A tryptophan on a β-strand is the landmark of this site on a DsbA family protein from Streptomyces. Beside the strand lie a helix, bearing both hydrophobic and charged side chains, and a short loop. The binder is a nanobody, numbered sequentially along its chain, as is the target.

Target sequence: MSDSTPAAPVVLDIWCDLECPDCHQALSDVRAVRARYGDRVEIRLRHFPLEKHKHAYAAAQAAEEATAQGQDWPYIEALLARTADLGRTGEPVLLDVARELDLDAEEFDTALIDGRHLLIVDADQAEGKAIGVTAT

Starting nanobody: QVQLVESGGGLVQAGGSLRLSCVVSGSIFSNSLMGWYRQAPGKQRELVAAIVNPIIRIYVDSVKGRFTISKDNAKKTVYLQMNSLKPEDTADYFCNLFPLYSDDDEVWGQGTQVTVSS

Co-folded model of the target and the binder:
Amino acid sequence: MSDSTPAAPVVLDIWCDLECPDCHQALSDVRAVRARYGDRVEIRLRHFPLEKHKHAYAAAQAAEEATAQGQDWPYIEALLARTADLGRTGEPVLLDVARELDLDAEEFDTALIDGRHLLIVDADQAEGKAIGVTAT
Amino acid sequence: QVQLVESGGGLVQAGGSLRLSCVVSGSIFSNSLMGWYRQAPGKQRELVAAIVNPIIRIYVDSVKGRFTISKDNAKKTVYLQMNSLKPEDTADYFCNLFPLYSDDDEVWGQGTQVTVSS
Repeated sequence: MSDSTPAAPVVLDIWCDLECPDCHQALSDVRAVRARYGDRVEIRLRHFPLEKHKHAYAAAQAAEEATAQGQDWPYIEALLARTADLGRTGEPVLLDVARELDLDAEEFDTALIDGRHLLIVDADQAEGKAIGVTAT
Repeated sequence: QVQLVESGGGLVQAGGSLRLSCVVSGSIFSNSLMGWYRQAPGKQRELVAAIVNPIIRIYVDSVKGRFTISKDNAKKTVYLQMNSLKPEDTADYFCNLFPLYSDDDEVWGQGTQVTVSS
């Protein structure tokens, strides 16, 4: 057998600022890609908080906490439906979404305070910049 | 009929760069998942990268950080910028158009050869 290996699973990265309404609009394209490729495509949110969106960094950390609690995409979709409310009020919206999904909102609050997800968000943002992701 | 024309292949030394272009004729460009696939001798055709728009991009792990896919809607063109090329990147590269919102069949180009010498 040659040294070739089977192709790796296909990963779709979507680069998002979770305070950005354009990312909410992009979810329909994500769903269409999933519908066409099924289980062969794994969808991964990559964080790209923009400096002009003052709650985007906290929203990115909240999405990582939802991932830790097993409900990443329901949280991300619900939060993206509320980008105007997030921009206006900030952290209360993040906790409200967690409660609506029956997630542990006290753990969300703790995670935002102790910054346990900061390194993941920073690493994504740096990679996005390196490959040419820019403001929408 | 939608047609895809690839260009930009050729011979390059390891560590070098190439930019592949795929020009689309026809009307179903902006609502499509466009991608680059490659096939080396004796291997199956495999996905390299794909794009819907600037925030939805797909790369396989072996090219991530080295290759960049982009889409120019005005020119109906998809590009693959290939940097830090390795001999294992040697293959025929094919452009693919997959309509996301219609029942039309996917479309393939005829391919462009990339050869990376050590």

Nothing here is measured: structures are modelled, and each effect comes from comparing predicted interfaces.

At the start, the nanobody's CDR2 runs along the target strand, with backbone hydrogen bonds to target D13 and W15. CDR3 lies against the helix from target S28 to R36. Each candidate mutates the working design, the best so far, and is judged against it.

## Candidate 1

Problem: What does I56Y, in CDR2, do to the starting design?

Solution: It is predicted to impair binding severely. Binder I56 nestles among target L12, I14, D29 and V30, between strand and helix. With tyrosine, no reliable binding pose emerges, suggesting that this mostly hydrophobic pocket cannot take a large ring with a polar tip.

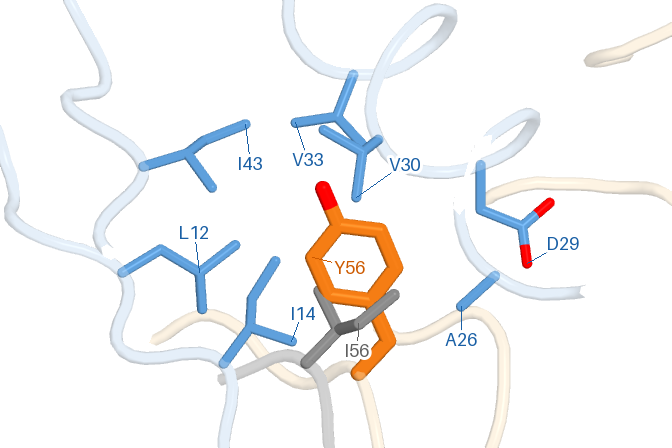
I56Y near target L12, I14, D29 and V30, with the old side chain gray, the new one orange and target residues blue. Here and below, any dashes link polar atoms that lie close in one sampled model; the discussion ignores those that don't recur across predictions.

## Candidate 2

Problem: How does N53F+I56V+P99V+L100R fare, spanning CDR2 and CDR3?

Solution: The calculation strongly disfavors it and cannot place the nanobody with confidence. Binder N53 loses its ability to hydrogen-bond to target D29, the pocket residue shrinks, and P99, which grazes target R36, is replaced. Arginine brings charge where binder L100 rests on hydrophobic target A32 and V33. Any of these could be responsible.

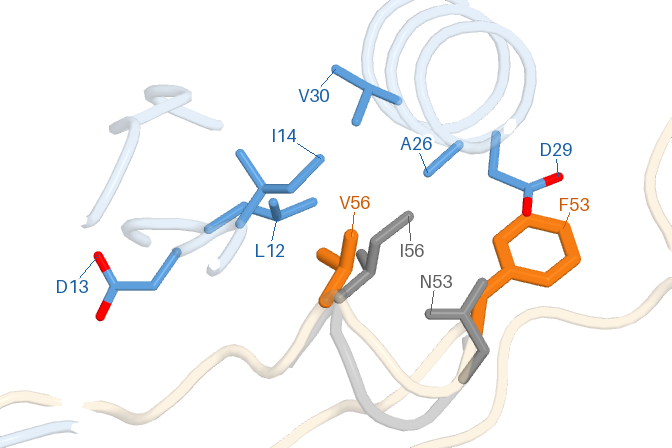
I56V and N53F, laid onto the earlier design's pose, near target L12, I14, D29 and V30.

## Candidate 3

Problem: What follows from P54S+F98Y, in CDR2 and CDR3 respectively?

Solution: The pair is predicted to boost binding. Binder P54 has no steady contact, whereas serine brushes target W15 and the G132–T134 loop. Y98 lies against target R36, as phenylalanine does. Binder R57 gains packing on target I131, though N53 loses its bond to target D29. Removing proline may let CDR2 settle toward the loop, but neither mutation is isolated. Both enter the working design.

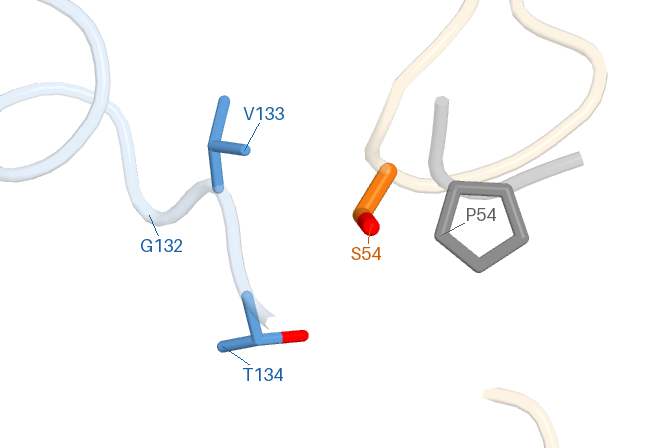
P54S beside target G132, V133 and T134.

## Candidate 4

Problem: What happens when two CDR3 side chains grow, in N96Q+Y98W?

Solution: The nanobody is predicted to bind much more weakly. Binder Q96 loses asparagine's light touch on target R36, and W98 leaves that arginine for target Y37, R40 and V41. The pose shifts, pulling binder L33 off target Y37. The larger ring may not fit tyrosine's place.

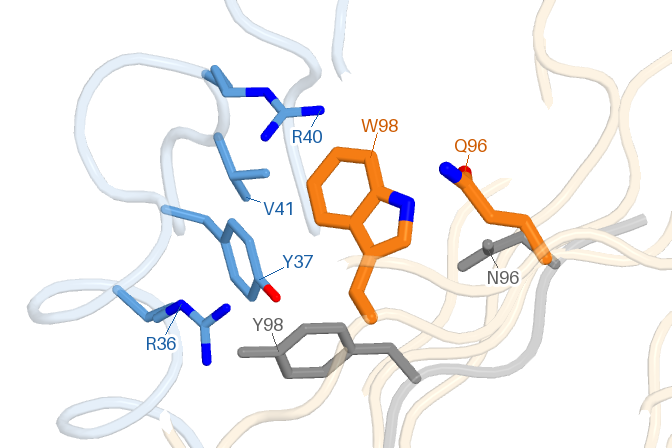
Y98W and N96Q with target R36, Y37, R40 and V41.

## Candidate 5

Problem: What is the effect of removing a CDR3 charge with E106A?

Solution: It is favored by the calculation. Binder E106 forms a salt bridge with target R36 and a hydrogen bond with target S4; alanine makes neither. Elsewhere, binder S54 gains a hydrogen bond to target T134, and I58 trades target Y37 for V33. These adjustments may outweigh a salt bridge, which is often worth little when exposed to water. The working design now carries P54S+F98Y+E106A.

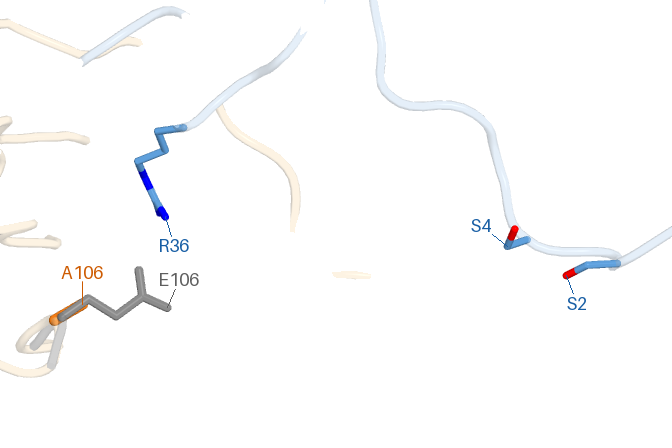
E106A near target S2, S4 and R36.

## Candidate 6

Problem: How does S102T+A106E, both in CDR3, compare?

Solution: It is predicted to diminish binding. Neither serine nor threonine at binder position 102 holds a steady contact. The returning glutamate bonds to target S4 without recovering its salt bridge. Binder S54 loses its bond to target T134, and the nanobody's framework Y37 loses one to target R36, which may explain the decline.

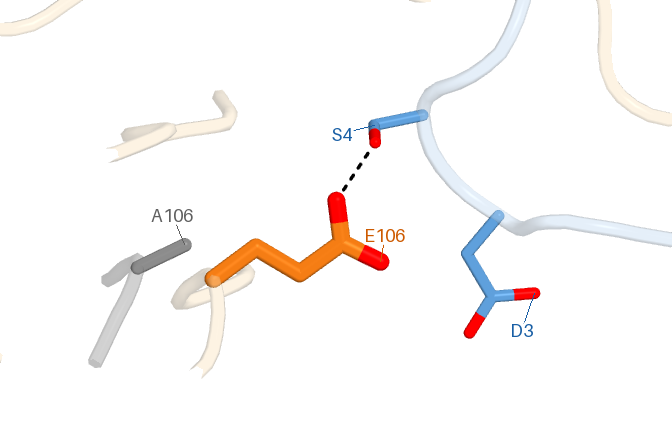
A106E near target D3 and S4.

## Candidate 7

Problem: What comes of S30D+I58L, in CDR1 and CDR2 respectively?

Solution: The pair is heavily disfavored by the calculation. Binder position 30 stays clear of the target. I58 spans target L12 on the strand and V33 on the helix, while leucine touches only the strand, at V11 and L12. The pose shifts, and binder Y37 loses its bonds to target R36 and Y37, suggesting a looser hold on the helix.

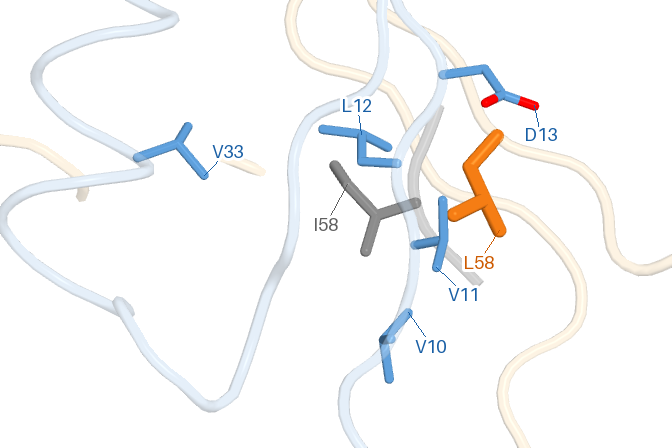
I58L among target V10, V11, L12 and V33.

## Candidate 8

Problem: What if two hydroxyls go, with S54V+Y98F in CDR2 and CDR3?

Solution: Predicted binding is greatly impaired. Valine cannot reproduce the hydroxyl of binder S54; the bond to target T134 disappears, leaving a faint contact with A135. Binder R57 also loses contacts with target I131 and G132. F98 still rests on target R36, so the loop side is the likelier cause, although the mutations are not separated.

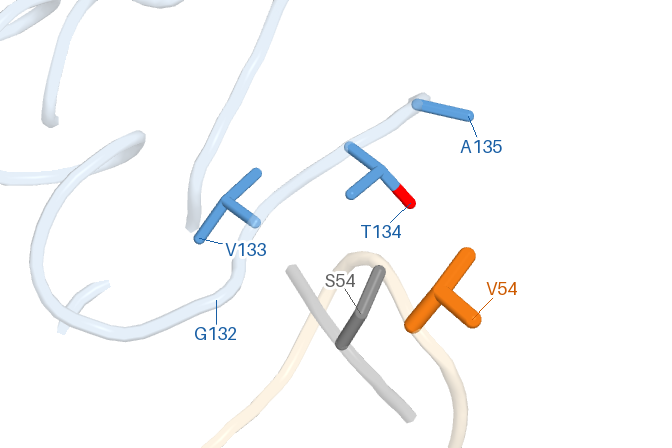
S54V beside target G132, V133, T134 and A135.

## Candidate 9

Problem: How does the interface respond to R57V+N96Y, in CDR2 and CDR3?

Solution: Binding is predicted to diminish sharply. Binder R57 pairs its backbone with target D13, packs against I131 and hydrogen-bonds to the backbone of I131 and G132. Valine only grazes D13, and binder Y96 loses asparagine's slight contact with target R36. The pose shifts, plausibly because a short side chain cannot tether CDR2 to the target loop.

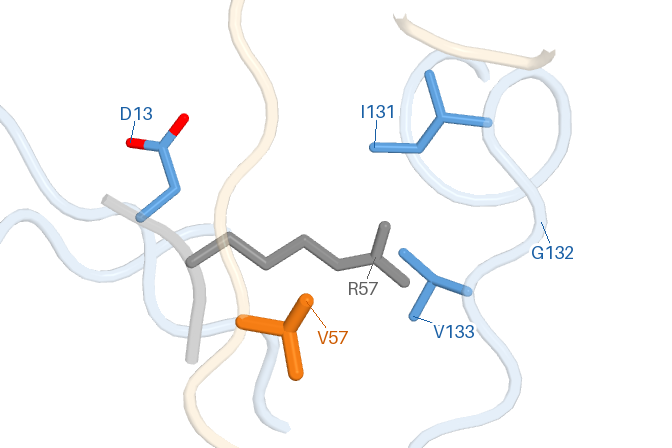
R57V with target D13, I131, G132 and V133.

## Candidate 10

Problem: What does R57T+Y101L do, again in CDR2 and CDR3?

Solution: This candidate is predicted to bind far more weakly. Threonine keeps the backbone pairing with target D13 but gives up arginine's contacts with I131 and G132. Binder Y101 hydrogen-bonds to target S28 and D29 and packs against D29 and A32; leucine, lacking ring and hydroxyl, makes no lasting contact. The pose moves, and either loss could be the cause.

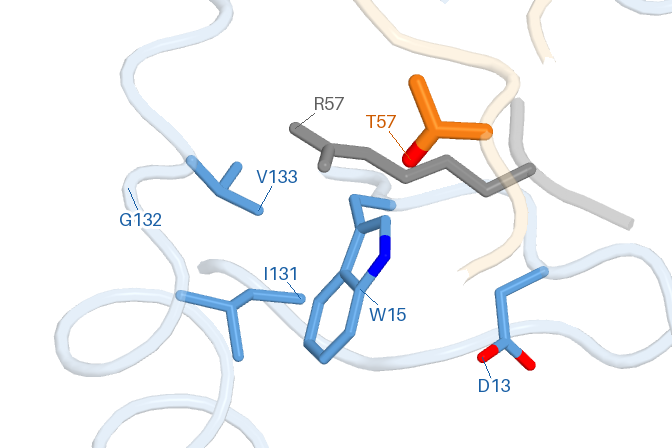
R57T with target D13, W15, I131 and G132.

## Candidate 11

Problem: What does the CDR2 mutation I58L do by itself?

Solution: It is predicted to impair binding greatly. Leucine again leaves target V33, lying along V10, V11 and L12. Hydrogen bonds from binder Y37 to target R36 and from binder R57 to target G132 vanish. In this background, simply moving a side-chain branch appears enough to unsettle the fit.

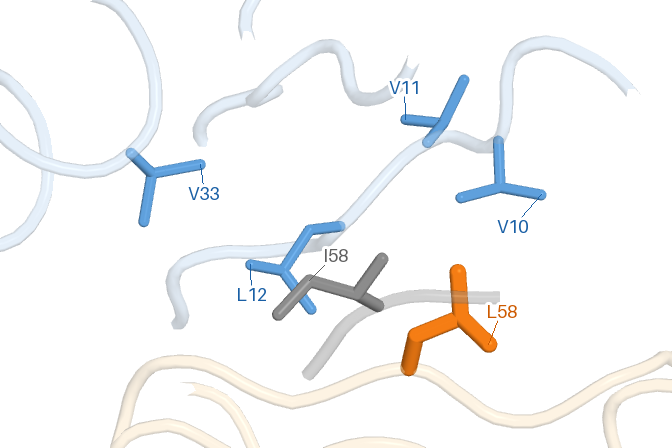
I58L with target V10, V11, L12 and V33.

## Candidate 12

Problem: And what of Y98W alone, in CDR3?

Solution: The calculation disfavors it by a wide margin. The ring again moves from target R36 to Y37, the pose shifts, and binder Y37 loses its bonds to both. New backbone bonds from binder S102 and D104 to target R36 evidently do not compensate. Tryptophan thus suffices for a large predicted loss without N96Q.

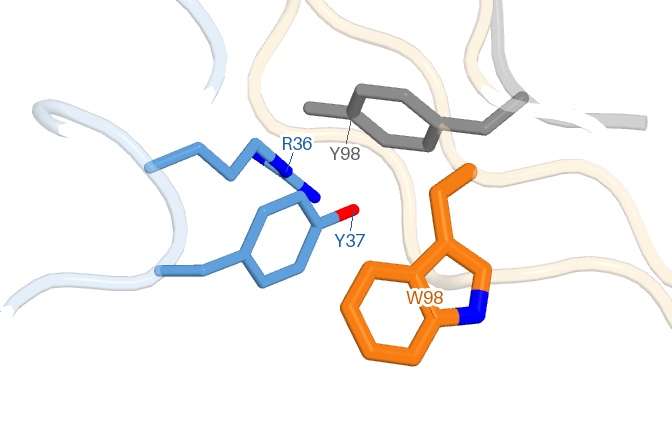
Y98W beside target R36 and Y37.

## Candidate 13

Problem: How does I58L+S102T+D104E+A106E fare, with one mutation in CDR2 and three in CDR3?

Solution: The combination is predicted to improve binding. Binder L58 now keeps isoleucine's partners, target L12 and V33, and adds V10 and Y37. E106 restores the salt bridge to target R36 that alanine lacks, while binder R57 loses its bond to target G132. Binder positions 102 and 104 make no steady contact before or after.

Both I58L and S102T+A106E are disfavored separately, so context matters. D104E is the only new ingredient, but it is never tested alone, and the contacts do not explain why leucine sits differently. All four mutations pass into the working design.

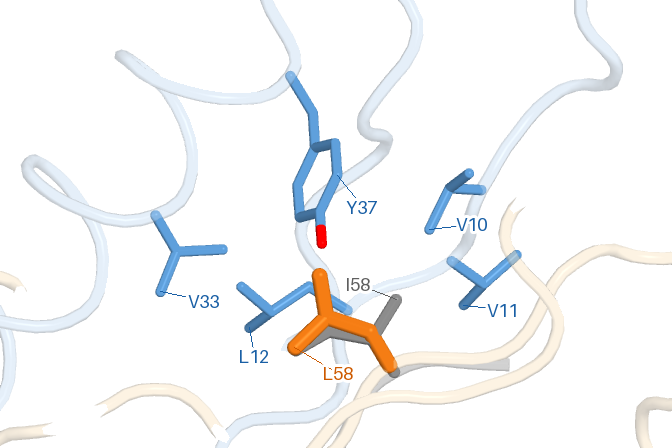
I58L among target V10, L12, V33 and Y37.

## Candidate 14

Problem: What happens with a small polar residue in CDR3, through Y98N?

Solution: Predicted binding diminishes steeply. Asparagine abandons tyrosine's packing on target R36 and instead touches and hydrogen-bonds to target Y37. The pose shifts, and binder Y37 loses its bonds to both residues. Together with tryptophan, this suggests that a six-membered ring best fits against the arginine.

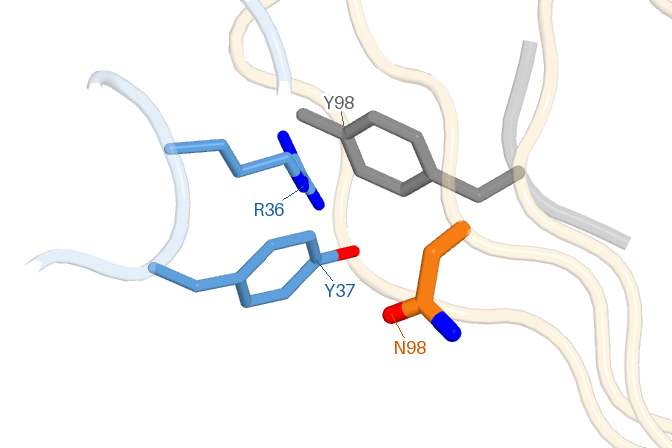
Y98N beside target R36 and Y37.

## Candidate 15

Problem: What results from L33F+S54G+I55L+Y101M, across all three CDRs?

Solution: The nanobody is predicted to bind much more weakly, in a shifted pose. Binder F33 keeps target Y37 but loses V33, and G54 gives up serine's bond to target T134. L55 retains the backbone bond to target W15 while its side chain turns from W15 to D22 and C23. M101 keeps none of tyrosine's helix contacts. The blame cannot be apportioned.

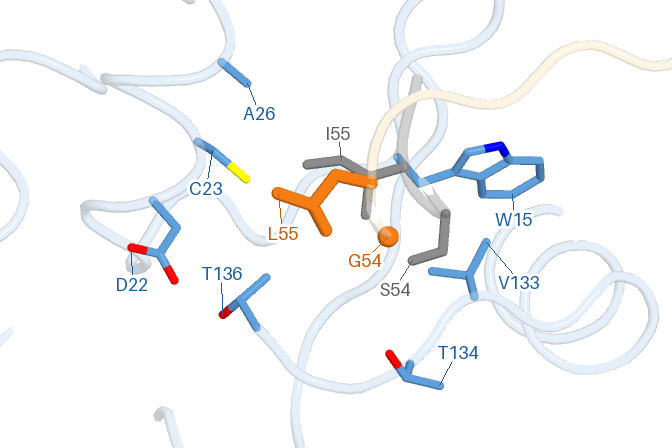
I55L and S54G near target W15, D22, C23 and T134.

## Candidate 16

Problem: How does an aromatic residue in CDR2, from I55F, compare?

Solution: It is strongly disfavored by the calculation. The backbone bond to target W15 survives, but the side chain leaves W15 for V133, T134 and T136. Binder S54 loses its bond to target T134, and binder Y59 its backbone pairing with target V11. The bulky ring probably disturbs how CDR2 lies along the strand.

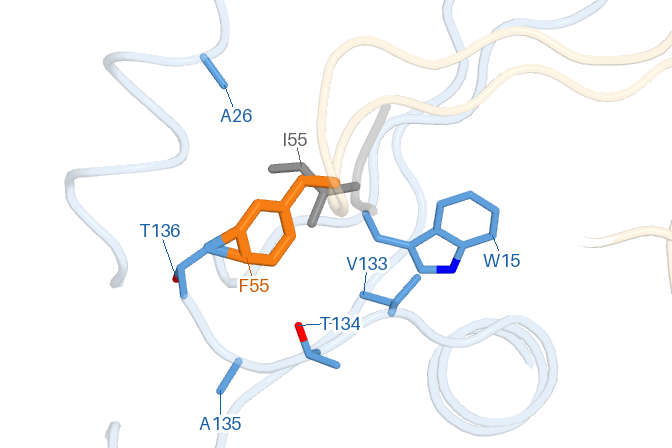
I55F near target W15, V133, T134 and T136.

## Candidate 17

Problem: What does trimming two asparagines do, with N31G+N53S in CDR1 and CDR2?

Solution: It is predicted to impair binding. Binder position 31 has no steady contact either way, and S53 loses only a light touch on target D29. Elsewhere, binder S54 parts from target T134 and L58 from target V33. An altered loop shape is possible, but the direct contacts explain little.

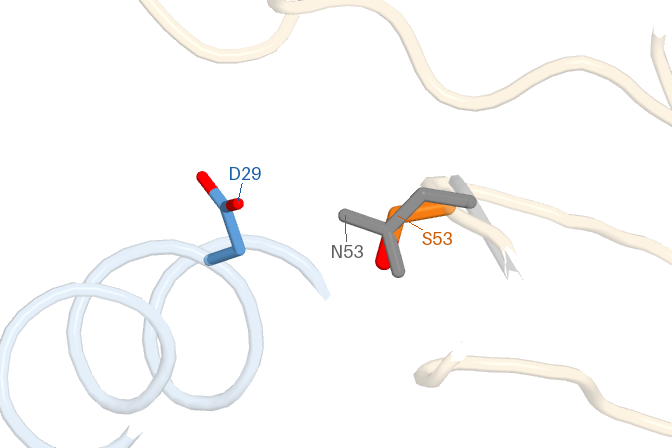
N53S near target D29.

## Candidate 18

Problem: What is the outcome of L33F+V52M+I55D+I56L, in CDR1 and CDR2?

Solution: The calculation heavily disfavors it and finds no dependable pose. Larger residues replace binder L33, on target V33 and Y37, and binder V52, on target D29. Aspartate puts charge where I55 packs against target W15, and leucine reshapes the side chain in the L12, I14 and V30 pocket. No single cause can be picked out.

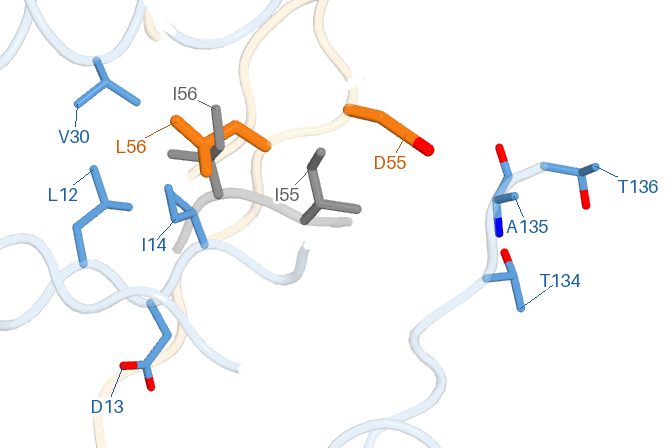
I56L and I55D near target L12, I14, V30 and T134.

## The final design

Candidate 13 is the best overall, with a confidently modelled interface, and is predicted to bind much more tightly than the start. Its net mutations are P54S+I58L+F98Y+S102T+D104E, with E106 restored.

Final nanobody: QVQLVESGGGLVQAGGSLRLSCVVSGSIFSNSLMGWYRQAPGKQRELVAAIVNSIIRLYVDSVKGRFTISKDNAKKTVYLQMNSLKPEDTADYFCNLYPLYTDEDEVWGQGTQVTVSS

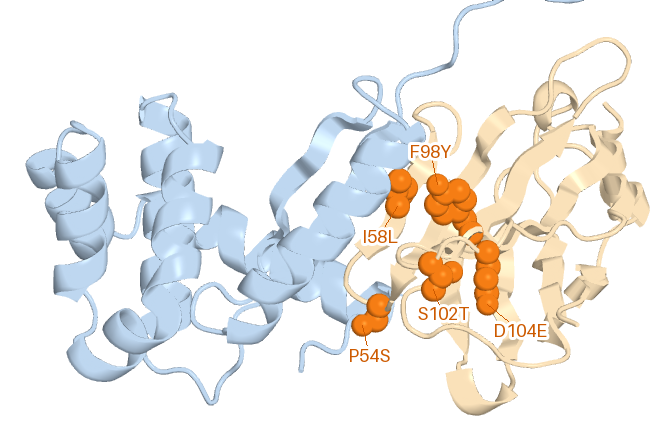
The final complex, with the target pale blue, the binder pale orange and side chains that differ from the start as orange spheres.

## What this target wants

The predictions favor a binder that pairs with the strand while holding the helix. Binder I55, R57, Y59 and D61 make backbone bonds to target W15, D13, V11 and P9 respectively, and binder K64 adds a salt bridge to D13.

Medium-sized aliphatic side chains suit the hydrophobic surfaces: binder I55 against target W15, I56 in the pocket, and L33 and L100 on the helix. Position 58 fares best when it reaches both target L12 and V33, which leucine achieves only with accompanying mutations.

Toward the target loop, the predictions favor a small hydrogen-bonding serine at binder position 54 and a long arginine at 57. On the helix, they favor binder Y101 at target S28 and D29, Y98 against R36, and framework Y37 bonded to target R36 and Y37. Support for positions 54, 57 and 101 comes from combined mutations, and the value of the E106 salt bridge depends on context.

The clearest things to avoid, by these predictions, are phenylalanine at binder position 55, tyrosine at 56, and tryptophan or asparagine at 98.